Researcher: The target is a cellulose-binding protein from Streptomyces.

Target sequence: MSADTYRSYTPSERRQRARAVFGGVRQAVADAETKRYEKTIDRIDAAAEERGARELASMRRQLDTSRDAVAAAKTALRTADRSGRDAAKRSLRTAEDSLRRTERAARKLGL

Starting binder: MSEERREFPRKPLIALMAFLAYLRGEGKDDRDRFDLLVDFLRETFPEITAESAEAIVRIVLRAAR

Predicted structure:
Amino acid sequence: MSADTYRSYTPSERRQRARAVFGGVRQAVADAETKRYEKTIDRIDAAAEERGARELASMRRQLDTSRDAVAAAKTALRTADRSGRDAAKRSLRTAEDSLRRTERAARKLGL
Amino acid sequence: MSEERREFPRKPLIALMAFLAYLRGEGKDDRDRFDLLVDFLRETFPEITAESAEAIVRIVLRAAR
């Protein structure tokens, strides 16, 4: 069904989730109830999924902003006179470096 | 083979996670994975009841998502 969901866990959530997994398995081995542990895992996963969606949306906005900055810097370089040309070149390189960093971060999130 | 291990769930959990990774590589869906993992667990550790095996597999599938 919905298989490819990005989940962003905090360190505390990772620890709590691991404890719930092992606790649930221990309960199952003892023929005891496991629903509380299953619910804990589901709650943590839902929170991580919601956080992941916010991170993806933020990354998309960062990509758009970085791409716009490069386009603006290219235009500024094309229209610069002699006295402004070196500053425009530096601004373009800075914008391009920022875009490359943002693209690298986006690839880590599957974008 | 070291089958005298008393510390369930360590060995069965590792075995289940390895088999799940294999099944995902084969393109099995979650419906088929559940049944195959339960059968695998019960064949490997025959003392496990059906109810316990199913509960363990439910938790393993959650852990792996």

Modeller: All structures and outcomes here are computed predictions, not measurements.

Researcher: The first trial changes the binder's serine 52 to methionine, arginine 62 to isoleucine and arginine 65 to tyrosine. What happens?

Modeller: Binding is predicted to weaken greatly, and the binder cannot be placed reliably. Originally, its Ser52 hydrogen-bonds to target Ala28 and Asp31, while the arginines form salt bridges with target Glu38, Asp42 and Asp45. Losing these polar contacts probably hurts, though no single substitution can be blamed.

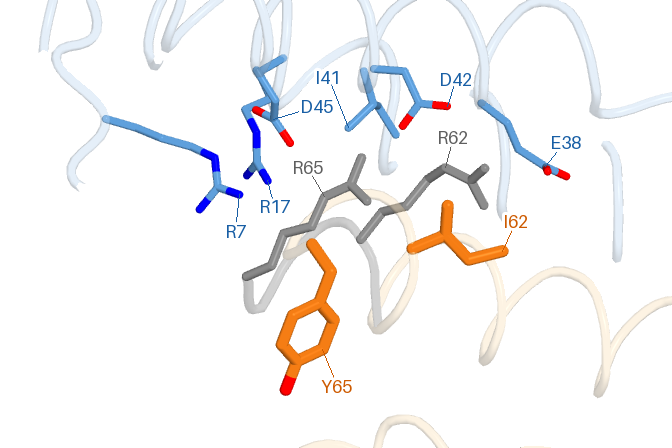
Arginine 62 to isoleucine and arginine 65 to tyrosine on the earlier pose (old gray, new orange), with target Glu38, Asp42 and Asp45 in blue. Only one of the repeated predictions is pictured each time, with dashes for its possible hydrogen bonds; the text follows the consensus of the predictions, so the two can differ.

Researcher: And alanine 63 to valine?

Modeller: It is predicted to destabilize the complex severely. In binder helix 3, Ala63 touches target Val21 and hydrogen-bonds through its backbone to target Arg17. Valine leaves the pose uncertain; its branched side chain may fit poorly.

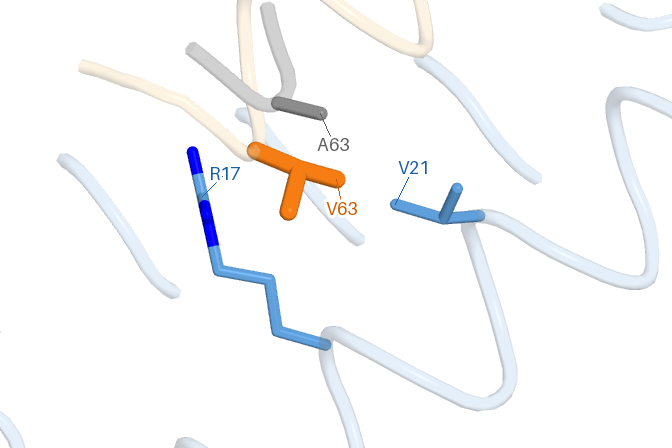
Alanine 63 to valine, beside target Arg17 and Val21.

Researcher: What about isoleucine 59 to leucine?

Modeller: Predicted binding weakens sharply. Binder Ile59 rests against target Val21, Gly24 and Thr34, whereas leucine yields no dependable arrangement. The contacts don't explain so large an effect.

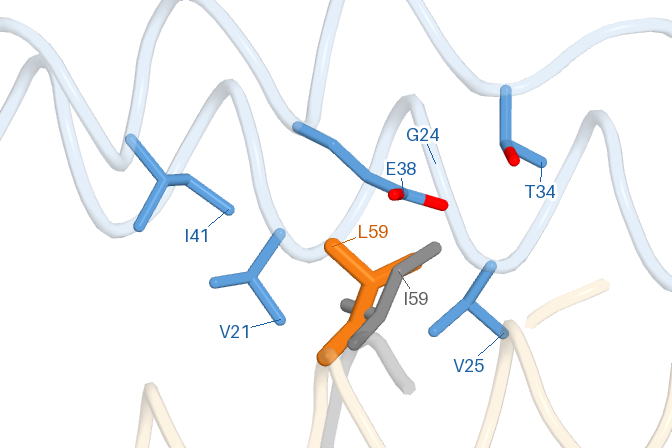
Isoleucine 59 to leucine, near target Val21, Gly24 and Thr34.

Researcher: Proline 9 to alanine?

Modeller: This is predicted to strengthen binding and becomes the running best. The residue's contact shifts from target Val25 to Arg26. Alanine restores the backbone amide hydrogen that proline lacks, which may steady binder helix 1.

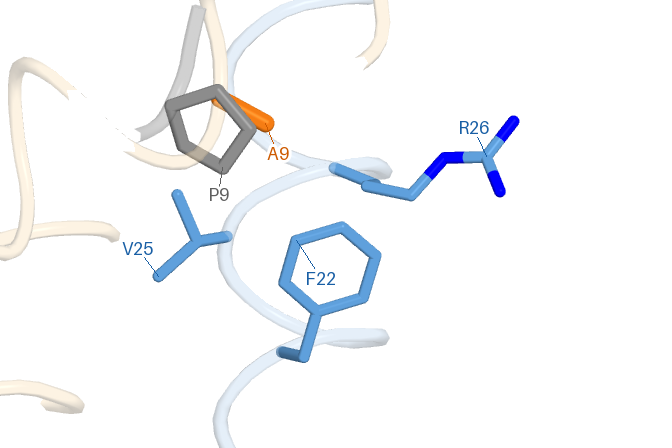
Proline 9 to alanine, with target Phe22, Val25 and Arg26.

Researcher: How do arginine 5 to glutamine, phenylalanine 8 to leucine and arginine 10 to leucine fare?

Modeller: They are predicted to stabilize the complex, and all carry forward. Binder Leu10 gains contact with target Phe22, and binder Ile56 with target Val25. The binder's Leu8 only grazes target Val29, where phenylalanine sat closely, and its position 5 still lacks a steady partner. Added hydrophobic burial may explain the joint gain.

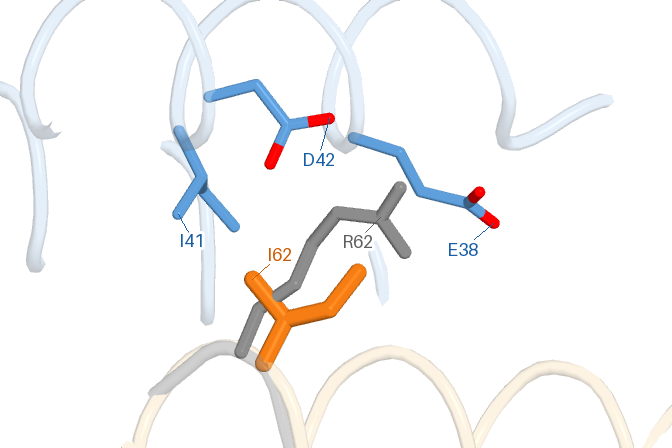
Arginine 10 to leucine and phenylalanine 8 to leucine, with target Phe22 and Val29.

Researcher: And alanine 9 to tyrosine with arginine 62 to isoleucine, made on the earlier running best, before those three substitutions?

Modeller: Against that design, binding is predicted to weaken greatly, with no trustworthy pose. The binder gives up its salt bridges to target Glu38 and Asp42, and a bulky ring replaces the alanine beside target Arg26. Either could be responsible, and neither is kept.

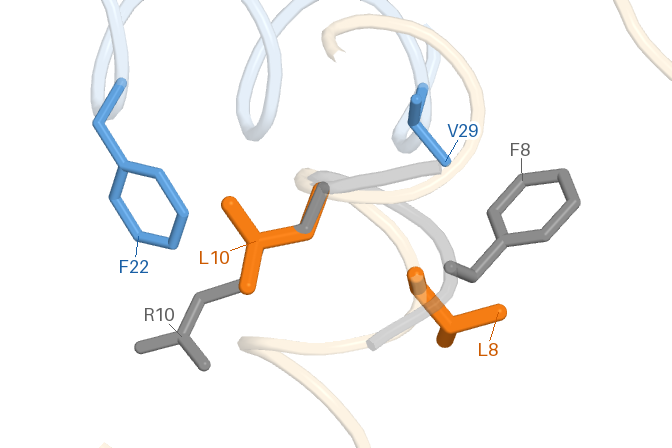
Arginine 10 to leucine and phenylalanine 8 to leucine, beside target Phe22 and Val29.

Researcher: Returning to the running best, what of proline 12 to alanine with leucine 16 to glycine?

Modeller: The pair is predicted to strengthen binding and joins the running best. Binder Pro12 only brushed target Val29, and neither new residue touches the target steadily. However, binder Gln5 now meets target Val29 and Ala30, and binder Leu8 settles against that valine, suggesting that helix 1 sits differently.

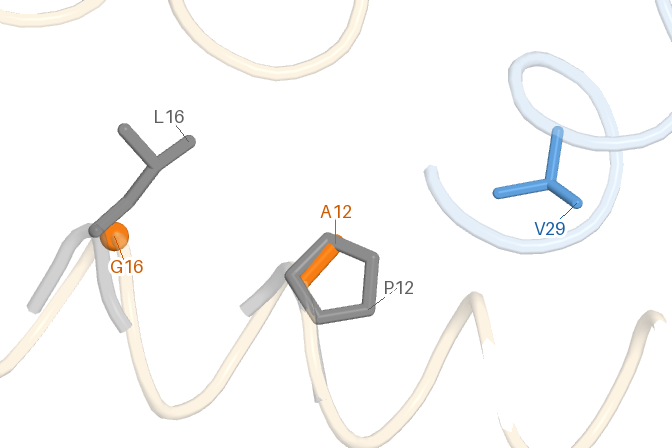
Proline 12 to alanine and leucine 16 to glycine, with target Val29.

Researcher: Alanine 63 to serine and arginine 65 to histidine?

Modeller: They are predicted to weaken binding. Serine keeps alanine's contacts, but histidine loses the salt bridges to target Asp42 and Asp45. Being shorter and mostly neutral, it is the likelier cause.

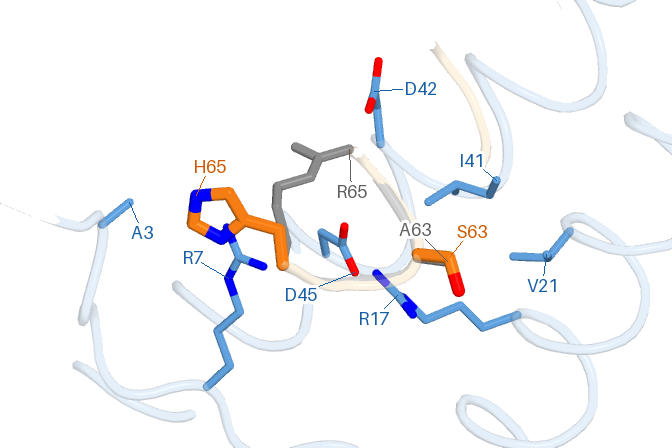
Arginine 65 to histidine and alanine 63 to serine, with target Arg17, Val21, Asp42 and Asp45.

Researcher: What about methionine 1 to proline, isoleucine 56 to threonine and arginine 65 to glutamate?

Modeller: These are predicted to destabilize the complex. Binder Glu65 pairs with target Arg7 but lies near Asp45, which probably repels it. Proline loses methionine's contact with target Arg26, and threonine keeps target Val25 but loses Ala28.

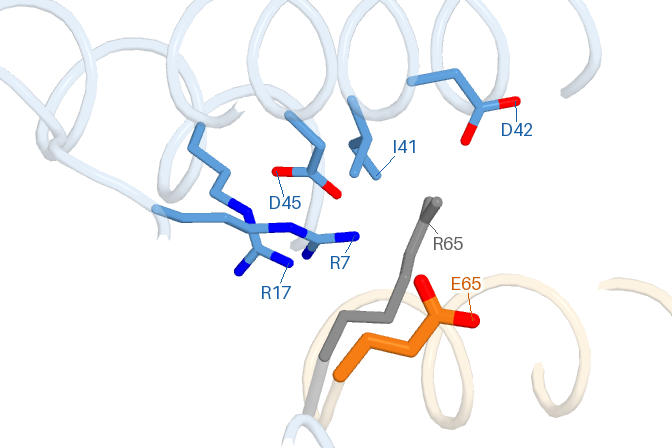
Arginine 65 to glutamate, near target Arg7, Asp42 and Asp45.

Researcher: Arginine 62 to glutamate alone?

Modeller: That is predicted to weaken binding drastically. The backbone hydrogen bond to target Arg17 survives, but the salt bridges give way to a negative charge facing target Glu38, Asp42 and Asp45. Repulsion replacing attraction is the likely reason.

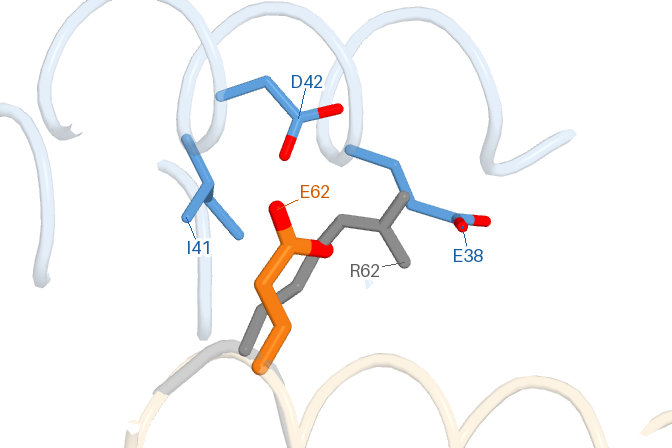
Arginine 62 to glutamate, with target Glu38, Ile41 and Asp42.

Researcher: And leucine 8 to isoleucine, leucine 10 to arginine and arginine 62 to lysine?

Modeller: Predicted binding is about unchanged, so the running best stays. Binder Ile8 and Arg10 retain target Val29 and Phe22, respectively. Lysine keeps the salt bridge to target Asp42, though not Glu38, suggesting that another positive side chain can serve here.

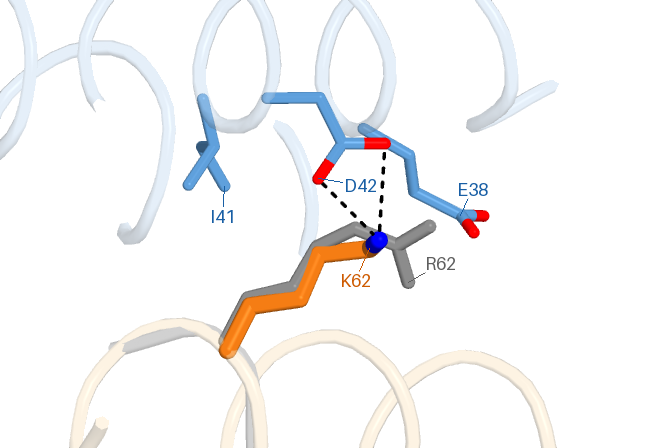
Arginine 62 to lysine, with target Glu38, Ile41 and Asp42.

Researcher: Alanine 9 to leucine, leucine 13 to histidine and alanine 63 to asparagine?

Modeller: Together they are predicted to destabilize the complex greatly, leaving its geometry uncertain. The original residues cover target Val21, Phe22 and Val25. Extra bulk or polarity may suit that hydrophobic patch poorly.

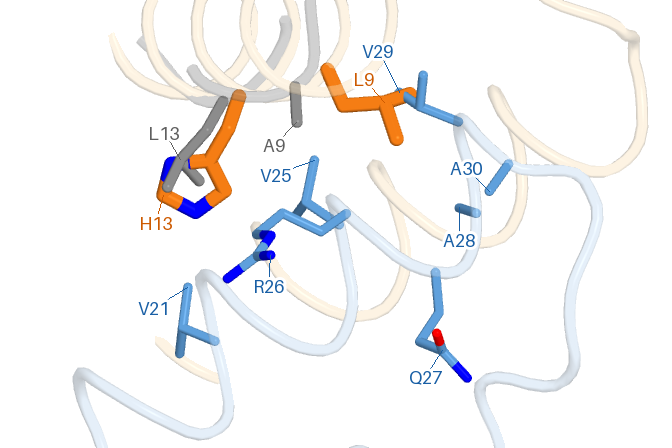
Alanine 9 to leucine and leucine 13 to histidine on the earlier pose, with target Val21, Val25 and Arg26.

Researcher: What follows from arginine 58 to glutamate, arginine 62 to leucine and arginine 65 to tyrosine?

Modeller: Binding is predicted to weaken severely, and no reliable pose emerges. All three arginines formed salt bridges within the target's Glu38, Asp42 and Asp45 patch. Removing their charge while adding an acid probably undoes that attraction.

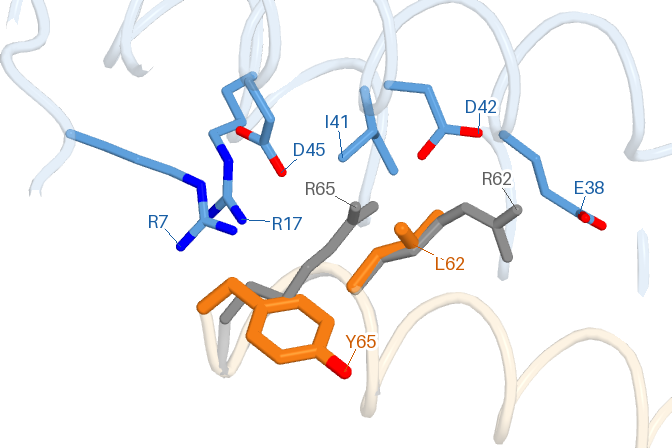
Arginine 62 to leucine and arginine 65 to tyrosine on the earlier pose, with target Glu38, Asp42 and Asp45.

Researcher: Glutamine 5 to arginine, arginine 6 to glutamine and serine 52 to tyrosine?

Modeller: The set is predicted to weaken binding. Tyrosine lies against target Ala28 and Asp31, trading serine's hydrogen bonds for one to the Asp31 backbone. Binder position 5 loses target Val29, and position 6 loosens from target Phe22. Any of these could contribute.

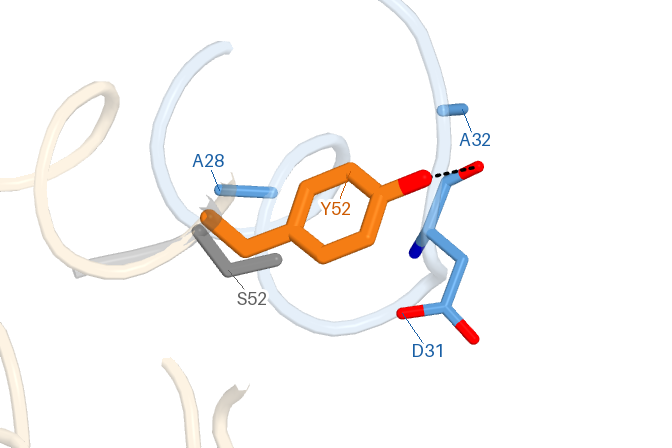
Serine 52 to tyrosine, with target Ala28, Asp31 and Ala32.

Researcher: How about leucine 10 to alanine, leucine 13 to tryptophan and isoleucine 59 to methionine?

Modeller: Predicted stability hardly moves, and none is kept. Alanine loses target Phe22, tryptophan preserves leucine's contacts, and methionine holds target Val21, Gly24 and Val25 but not Thr34. Gains elsewhere, including binder Ala55 against target Ala28 and Ala32, may offset the losses.

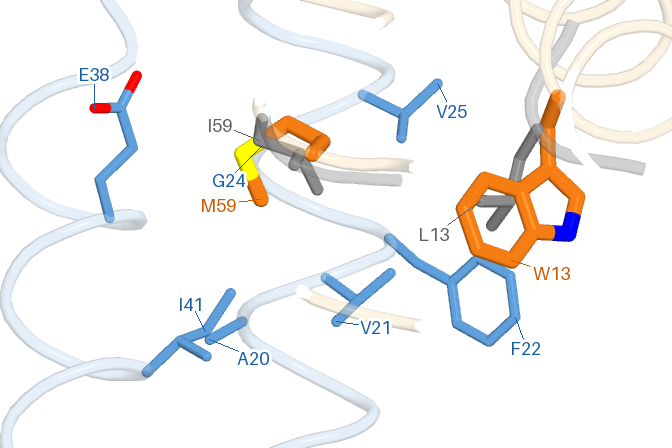
Isoleucine 59 to methionine and leucine 13 to tryptophan, with target Val21, Phe22, Gly24 and Val25.

Researcher: Leucine 8 to phenylalanine with isoleucine 59 to leucine?

Modeller: Binding is predicted to stay much the same, leaving the running best in place. Binder Phe8 keeps target Val29, while binder Leu59 exchanges target Val21 for Glu38. That leucine was very costly in the starting design, so its effect seems to depend on the surrounding sequence.

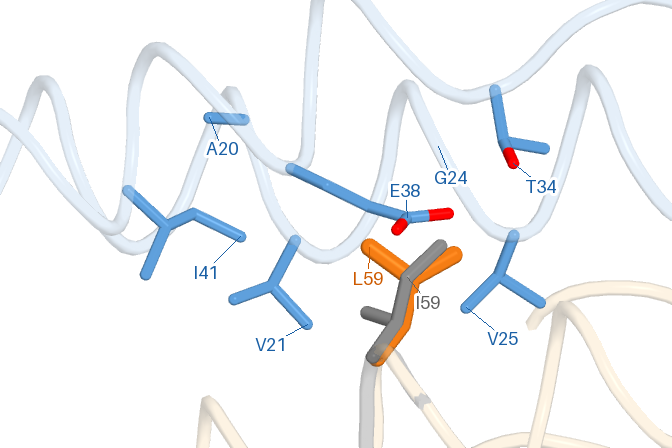
Isoleucine 59 to leucine, with target Val21, Gly24, Val25, Thr34 and Glu38.

Researcher: And methionine 1 to aspartate with alanine 63 to glutamate?

Modeller: They are predicted to destabilize the complex. Glutamate gains a salt bridge to target Arg17 but leaves Val21. Aspartate loses target Arg26, and binder Arg65 no longer pairs with target Asp42. The new bridge apparently cannot repay these losses.

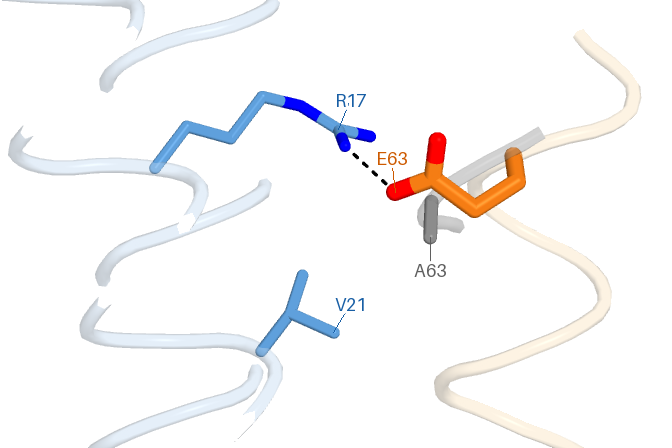
Alanine 63 to glutamate, beside target Arg17 and Val21.

Researcher: Which design is best overall?

Modeller: The one carrying Gln5, Leu8, Ala9, Leu10, Ala12 and Gly16, predicted to bind far more strongly than the start: MSEEQRELALKALIAGMAFLAYLRGEGKDDRDRFDLLVDFLRETFPEITAESAEAIVRIVLRAAR

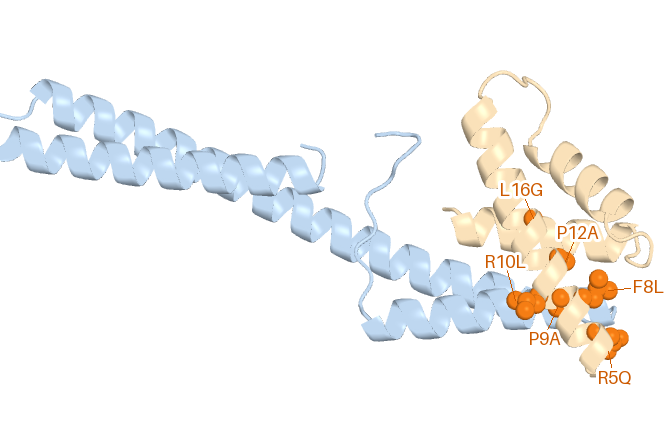
The final complex, target pale blue and binder pale orange, with side chains that differ from the start as orange spheres.

Researcher: What does this target want from a binder?

Modeller: The predictions favor positive side chains at binder positions 58, 62 and 65, facing target Glu38, Asp42 and Asp45. The evidence is clearest at 62, where lysine appears tolerable and glutamate is very costly.

They also favor hydrophobic residues at binder positions 8, 9, 13, 56 and 59, covering the target helix from Val21 to Val29, with alanine at 9 and 63 and a small hydrogen-bonding serine at 52. They argue against prolines at binder positions 9 and possibly 12, larger residues at 63, and neutral or acidic replacements opposite the acidic patch. Even a conservative substitution at 59 needs judging in its own sequence context.